Biochemist: What surface of the target does this binder cover?

Structural biologist: A largely hydrophobic stretch of strands, bordered by more polar loops, on a lipocalin-like domain-containing protein from Rhodobacterales. The 64-residue minibinder lays two helices against it. Every structure and binding outcome here is computed, not measured.

Biochemist: The target sequence is: MCFKPSIALGLSLLCLASPTYSAPDDACNYGTPDAWAQVDATIVGSWQIVHHAGYVIAGPTTMPFPASGDIETMQIEMTSDGRLIGTHPEAPAPIEFIWADEPPWSFEAHAKADGAPAPLLSSTDVESMMGCKVDDLARLIGHSQVTMNGVTMDFTLRLMILGATSIYGIFQTSSIVNGVSVKSWRAVTMTR

The starting binder is: MTEEEREELEFLLDFVYYFILRSMGGGTSDEEIAEMMVKLILVITDYDKEDIKEMVDEFLERVR

Predicted starting complex, target first:
């Protein structure tokens, strides 16, 4: 709150940024794989994941879709050999997260498609929030796939680690069926 | 349509439905799912739109 110590004030509660140590200062120190490896266990645990509005591109056509009505749970575990494994409700199998050189927005087909919704957060939004470049933040990528009658559907989740309690990401689905490329894209947020 | 065309469309119904559910997630209305299925199948195939709509409607009744 904001006053009478209770509400006033000093209030990191000034209705603002998360009070966690990891949000602004810690997060900006982990933009290399070696630096990230020192703290990668901090994202282990249970996360709420929200899927925001997105779009599908099928051949020449772009079809927007609304945010999901559900809040789902994602689990992140670390194996004994140090691999990060996620169980994502929308993926067919557990997903191993590894370091990504590219930030989530590298799949920005939406920037070129008519009718695509704006991303929930742009790279500029994240840099403004965090006070550092996106290259200073840890970035992860995970893949999964399913095959139905010889047609493979690929799932990709790209993450930008904003802190121990906040992750931004882009979830993408991709397939080729009857010679037509079909891809979807949507922002996700993970919190705890 | 031929039996072969019907079999292809039944596969596409299953595939496209799974793709939509995995792409859009829960909480999506039946009307939105049907509309998206028709649009995707129209892009993927040369089948008649009214045939696609009928097959999508029948499919969605079966999976509910």
């Amino acid at each position: 709150m904001c006053f009478k110590p209770s509400i006033a004030l000093g209030l990191s509660l000034l209705c603002l940024a998360s009070p966690t140590y990891s949000a602004p200062d810690d997060a900006c120190n982990y933009g290399t794989p070696d630096a990230w490896a020192q703290v990668d266990a901090t994202i282990v645990g249970s996360w709420q994941i929200v899927h925001h509005a997105g779009y599908v591109i099928a051949g020449p056509t772009t079809m927007p879709f609304p945010a999901s009505g559900d809040i789902e749970t994602m689990q992140i575990e670390m194996t004994s050999d140090g691999r990060l494994i996620g169980t994502h409700p929308e993926a067919p199998a557990p997903i191993e997260f590894i370091w990504a050189d590219e930030p989530p927005w590298s799949f920005e087909a939406h920037a070129k498609a008519d009718g695509a919704p704006a991303p929930l957060l742009s790279s500029t939004d994240v840099e403004s929030m965090m006070g550092c470049k996106v290259d200073d933040l840890a970035r992860l990528i995970g893949h999964s796939q399913v095959t139905m009658n010889g047609v493979t559907m690929d799932f990709t989740l790209r993450l930008m680690i904003l802190g121990a309690t906040s992750i931004y990401g882009i979830f993408q689905t991709s397939s080729i069926v009857n010679g037509v490329s079909v891809k979807s894209w949507r922002a996700v947020t993970m919190t705890r | 349509m031929t039996e072969e065309e019907r079999e292809e469309l039944e596969f596409l119904l299953d595939f496209v439905y799974y793709f939509i559910l995995r792409s859009m997630g829960g909480g999506t209305s039946d009307e939105e799912i049907a509309e998206m299925m028709v649009k995707l199948i129209l892009v993927i195939t040369d089948y008649d739109k009214e045939d696609i709509k009928e097959m999508v409607d029948e499919f969605l009744e079966r999976v509910r």

The best design so far is the parent, and the first round edits it with G26P+I44V. The binder's loop residue G26 makes a backbone hydrogen bond to target S68, and I44 in helix 2 rests against target V177 and N178. Does the variant retain, exceed or fall short of the parent's binding?

Structural biologist: It is predicted to fall short, with no reliable placement on the target. Proline restricts the backbone and valine shortens a hydrophobic contact, but I can't assign the loss to either.

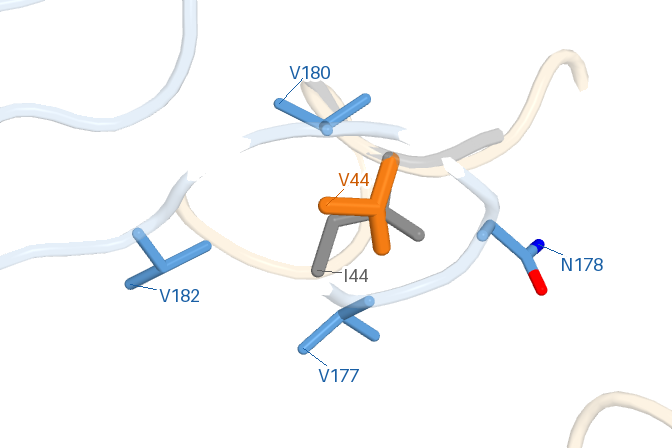
I44V near target V177, N178 and V180, with the old side chain gray, the new one orange and target residues blue. Here and below, any dashes link polar atoms that lie close in one sampled model; a bond that most other predictions lack is treated as absent in the text.

Biochemist: In helix 1, R22 lies against target E90 and F155, while E32 in helix 2 grazes target P66. True or false: R22E+E32K would outperform the parent.

Structural biologist: False, it is expected to underperform, and its position is uncertain. Putting a negative charge beside target E90 may be the cost, though both charges flip together.

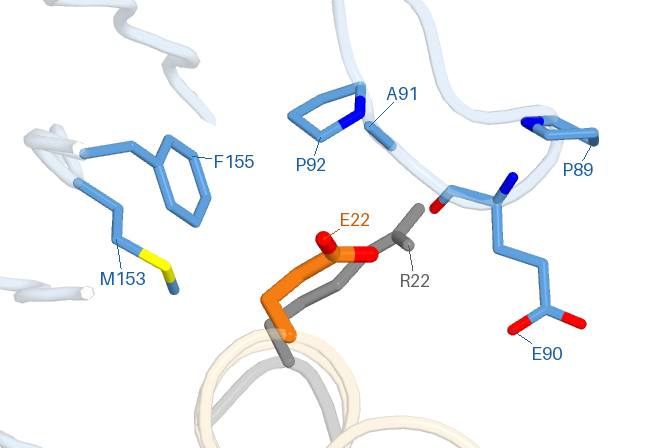
R22E beside target E90, P92 and F155.

Biochemist: S23 in helix 1 hydrogen-bonds to target S184 and, through its backbone, R186. L40 in helix 2 touches target M63. What's S23A+L40F likely to do to binding?

Structural biologist: Likely diminish it greatly. No dependable complex emerges. Alanine gives up a hydroxyl, and phenylalanine may be too bulky beside target M63, but this round can't separate them.

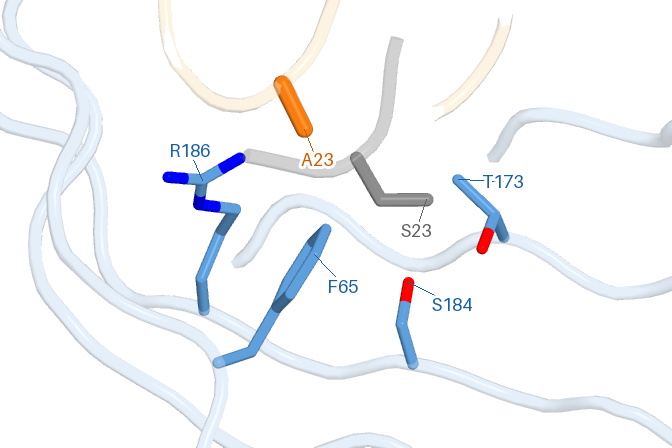
S23A with target F65, T173, S184 and R186.

Biochemist: F15 in helix 1 sits among target M148, V151, M153, S175 and V177, and the binder's loop residue G25 brushes target S68, E90 and R186. How does F15V+G25E fare against the parent?

Structural biologist: It fares worse in the prediction, without a clear binding position. Valine offers less surface, while glutamate may restrict the loop or repel target E90. Either edit could contribute.

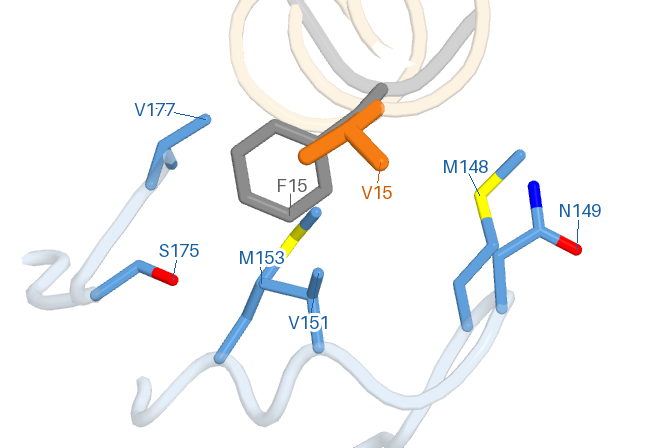
F15V among target M148, V151, M153 and V177.

Biochemist: L12 in helix 1 just reaches target V177 and N178, and V43 in helix 2 meets target A58. What's your verdict on L12V+V43S?

Structural biologist: Unfavourable; predicted binding goes down. The docking is too uncertain to read, but both edits trim hydrophobic surface, which plausibly loosens the fit.

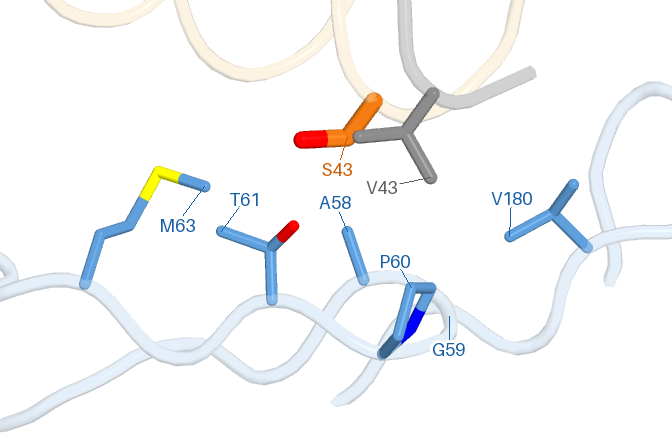
V43S near target A58, T61 and M63.

Biochemist: Back in helix 1, L12 skims target V177 and N178, and F15 covers the patch around target M148, V151 and M153. Is L12F+F15Y an upgrade?

Structural biologist: No, more of a predicted sidegrade, so the parent stays. F12 presses on target V177 and N178, while Y15 hydrogen-bonds to target S175 but leaves M148. The binder shifts, and contacts gained elsewhere seem to offset those lost.

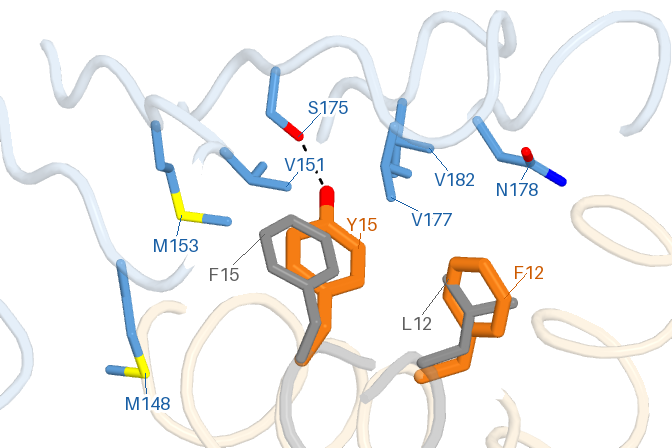
L12F+F15Y with target M148, S175, V177 and N178.

Biochemist: In helix 2, L40 contacts target M63 and V43 contacts target A58. Does L40Y+V43I match, beat or trail the parent?

Structural biologist: Its modelled binding falls far short, with no trustworthy placement. Both aromatic replacements at binder position 40 accompany large losses, suggesting crowding, although each comes with another edit.

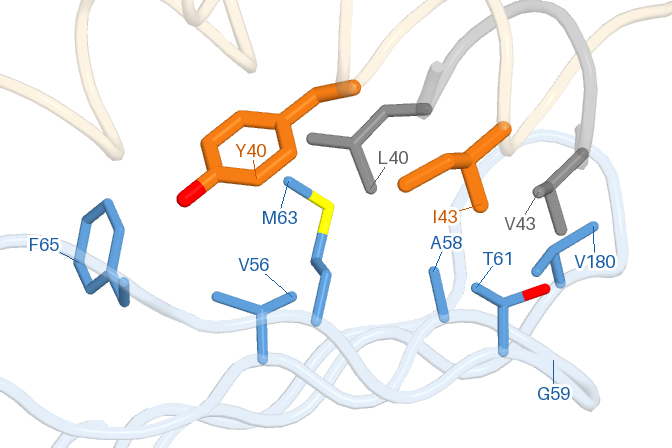
L40Y+V43I near target V56, A58, M63 and F65.

Biochemist: Take S23 again, bonded to target S184 and R186, and L40, against target M63. True or false: S23A+L40I would outperform the parent.

Structural biologist: True, it is predicted to, and it becomes the parent. A23 loses the bond to target S184 but keeps the backbone bond to R186, and I40 still meets target M63. Binder M36 gains target V56, while binder I44 gains target V180 and trades packing for a backbone bond to N178. This variant differs from S23A+L40F only at position 40, so isoleucine is favored over phenylalanine there, perhaps because it lets helix 2 settle. Alanine's own effect remains unknown.

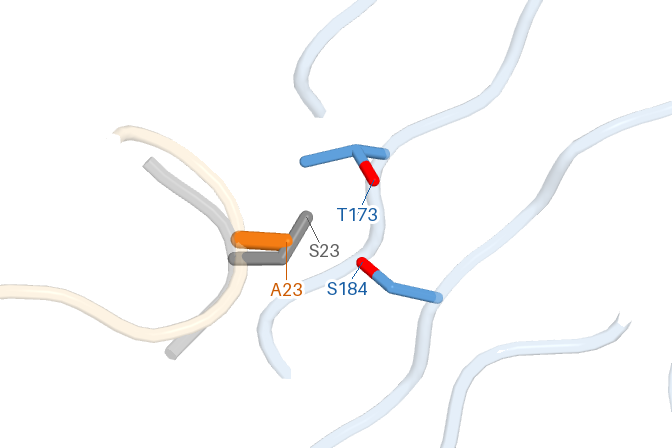
S23A beside target T173 and S184.

Biochemist: In this parent, F11 in helix 1 touches target N149 and V151, and T28 in the binder's loop has no lasting contact. What should F11K+T28Y do to binding?

Structural biologist: Likely enhance it, and both edits carry forward. K11 has no stable partner, but Y28 lies against target P66 and S68 and hydrogen-bonds to their backbone. That new anchor probably outweighs the lost phenylalanine contacts, though the edits aren't separated.

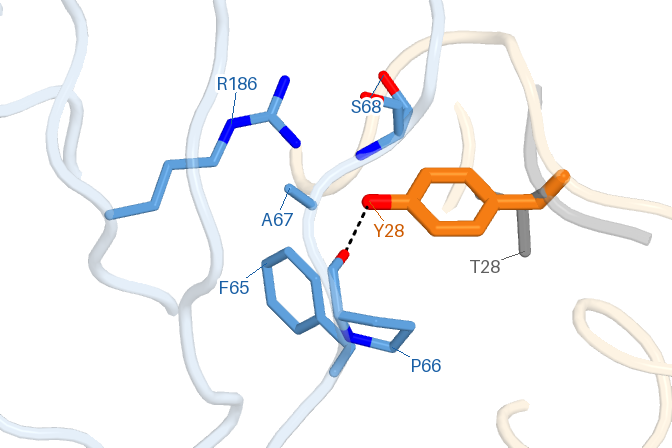
T28Y with target P66, S68 and R186.

Biochemist: At the end of helix 1, A23 now lightly touches target F65, F171, T173, S184 and R186. Binder M24 leans on target F65, with a backbone bond to R186. How does A23Q+M24L compare?

Structural biologist: It fares far worse in the prediction. Q23 reaches target P92 and M153, while L24 keeps methionine's contacts and adds target F171, T173 and S184. Those contacts don't readily explain such a drop. Binder Y18 does lose target V146 and M153, so the pair may disturb how helix 1 sits.

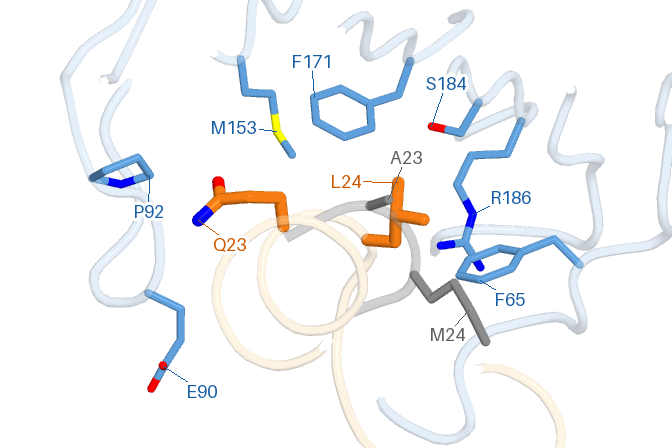
A23Q+M24L among target F65, P92, M153 and F171.

Biochemist: Binder F15 now contacts target V151, M153, S175 and V177, and binder G26 has its backbone bond to target S68. Your verdict on F15V+G26P?

Structural biologist: Favourable; computed binding goes up, making this the parent. V15 nestles against target N149, V151 and V177, and P26 exchanges the hydrogen bond for contact with target E72 and E90. Binder L12 and I44 also close in on target N178. Both edits appear earlier in losing pairs, so partner edits or the parent evidently matter. Perhaps proline suits a loop already anchored by Y28.

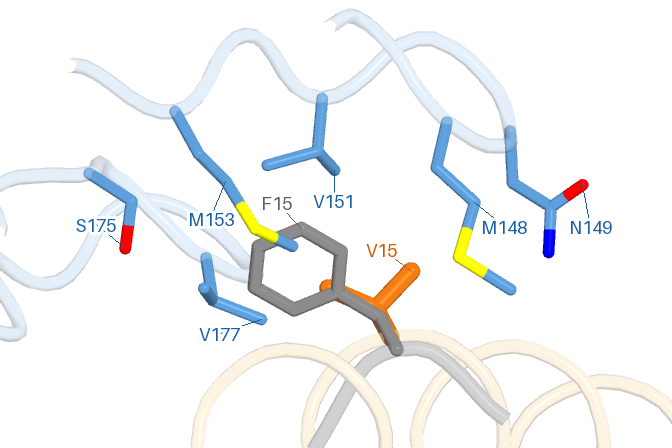
F15V near target N149, V151, M153 and V177.

Biochemist: In helix 1, Y18 covers target V146, M148 and M153. Binder R22 rests on target F155 and hydrogen-bonds to the backbone of E90. Is Y18L+R22Q an upgrade?

Structural biologist: No, a sidegrade as modelled, and it isn't kept. L18 holds target M148 and M153, while Q22 loses the hydrogen bond but touches target P92 and F155. Preserving nonpolar contact may be enough here.

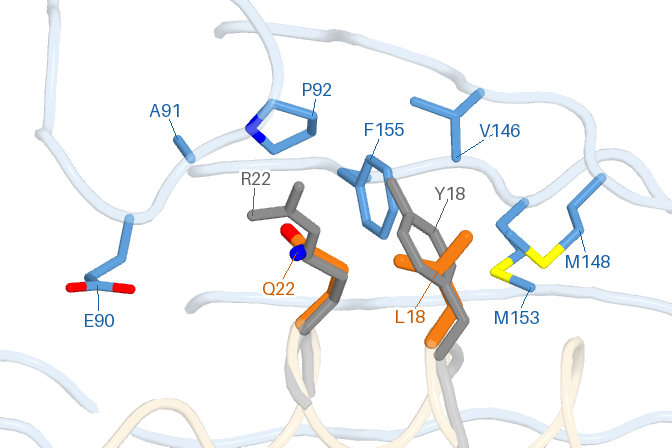
Y18L+R22Q with target P92, M148, M153 and F155.

Biochemist: Binder L12 sits against target N178. Binder Y28 keeps its hold on target P66 and S68 and now also hydrogen-bonds to R186. Does L12A+Y28F retain, exceed or fall short of the parent's binding?

Structural biologist: It is predicted to fall short. A12 loses steady contact, and F28 keeps the ring contacts but none of the hydrogen bonds. That suggests tyrosine's hydroxyl matters, though shortening L12 may share the blame.

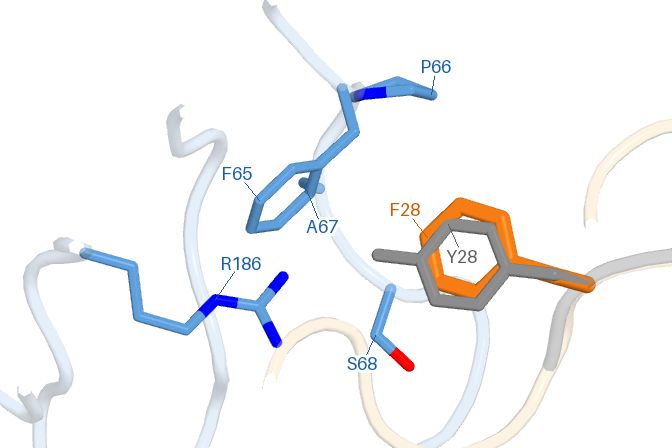
Y28F beside target P66, S68 and R186.

Biochemist: Binder R22 still engages target F155 and the E90 backbone, and binder V43 touches target A58. True or false: R22K+V43A would outperform the parent.

Structural biologist: False, the two are expected to roughly tie, so the parent stands. K22 keeps target F155 without the hydrogen bond, and A43 still reaches target A58. Again, the bond to E90 looks dispensable.

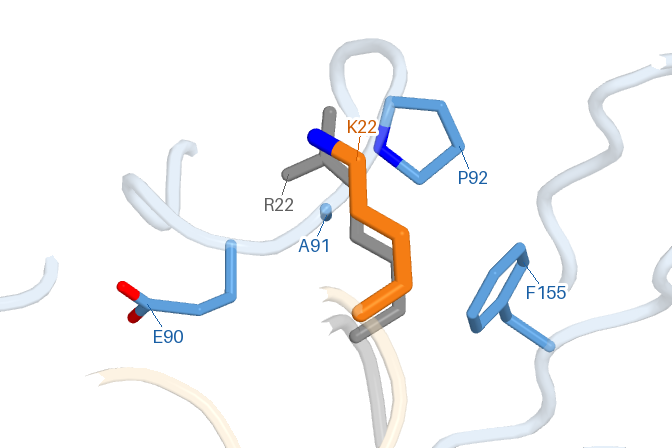
R22K near target E90, P92 and F155.

Biochemist: Binder M24 meets target F65 and bonds through its backbone to R186, while binder I40 lies on target V56 and M63. What's M24R+I40R likely to do to binding?

Structural biologist: Likely diminish it sharply, leaving no credible docked arrangement. Both edits put long, charged side chains against hydrophobic surface, where burying them is probably costly.

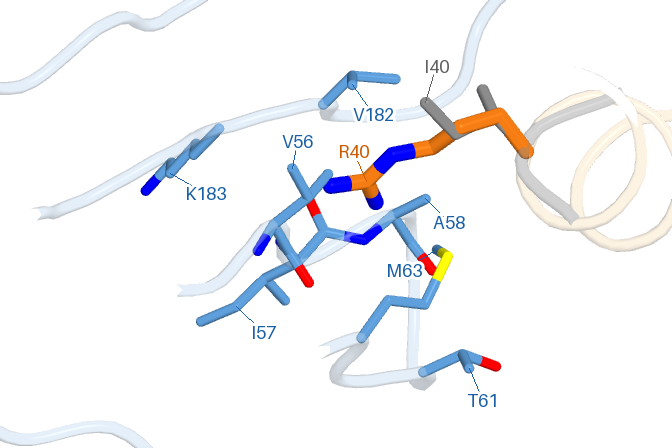
I40R, laid onto the parent's pose, near target V56, A58 and M63.

Biochemist: Which design comes out best overall?

Structural biologist: The one carrying F11K+F15V+S23A+G26P+T28Y+L40I. Its predicted binding is far better than the starting design's, and its interface is modelled with confidence.

Its sequence is: MTEEEREELEKLLDVVYYFILRAMGPGYSDEEIAEMMVKIILVITDYDKEDIKEMVDEFLERVR

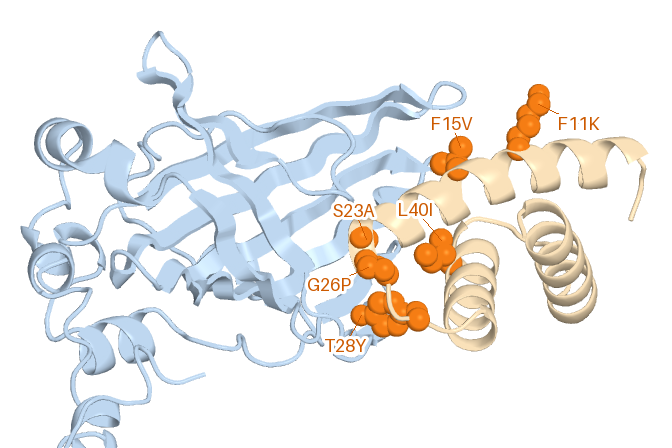
The final complex, with the target pale blue, the binder pale orange and side chains that differ from the start as orange spheres.

Biochemist: So what does this target want from a binder?

Structural biologist: The predictions favor hydrophobic side chains over the strands and hydrogen bonds at the edges. In helix 1, V15, Y18 and F19 cover the region around target V151, M153 and V182, with L12 on target N178 and M24 on target F65. In helix 2, M36, I40, V43 and I44 span target V56, A58, M63 and V177. In the binder's loop, they favor P26 alongside a tyrosine at 28, whose ring and hydroxyl both find partners.

Binder positions 18 and 22 appear tolerant of replacements that keep contact with target M153 and F155, and 43 accepts alanine. The predictions favor keeping 23 small and 40 aliphatic. They argue against aromatics at 40, arginine at 24 and 40, glutamate at 22 or 25, and serine at 43, though every edit comes paired, so each single-position preference is an inference.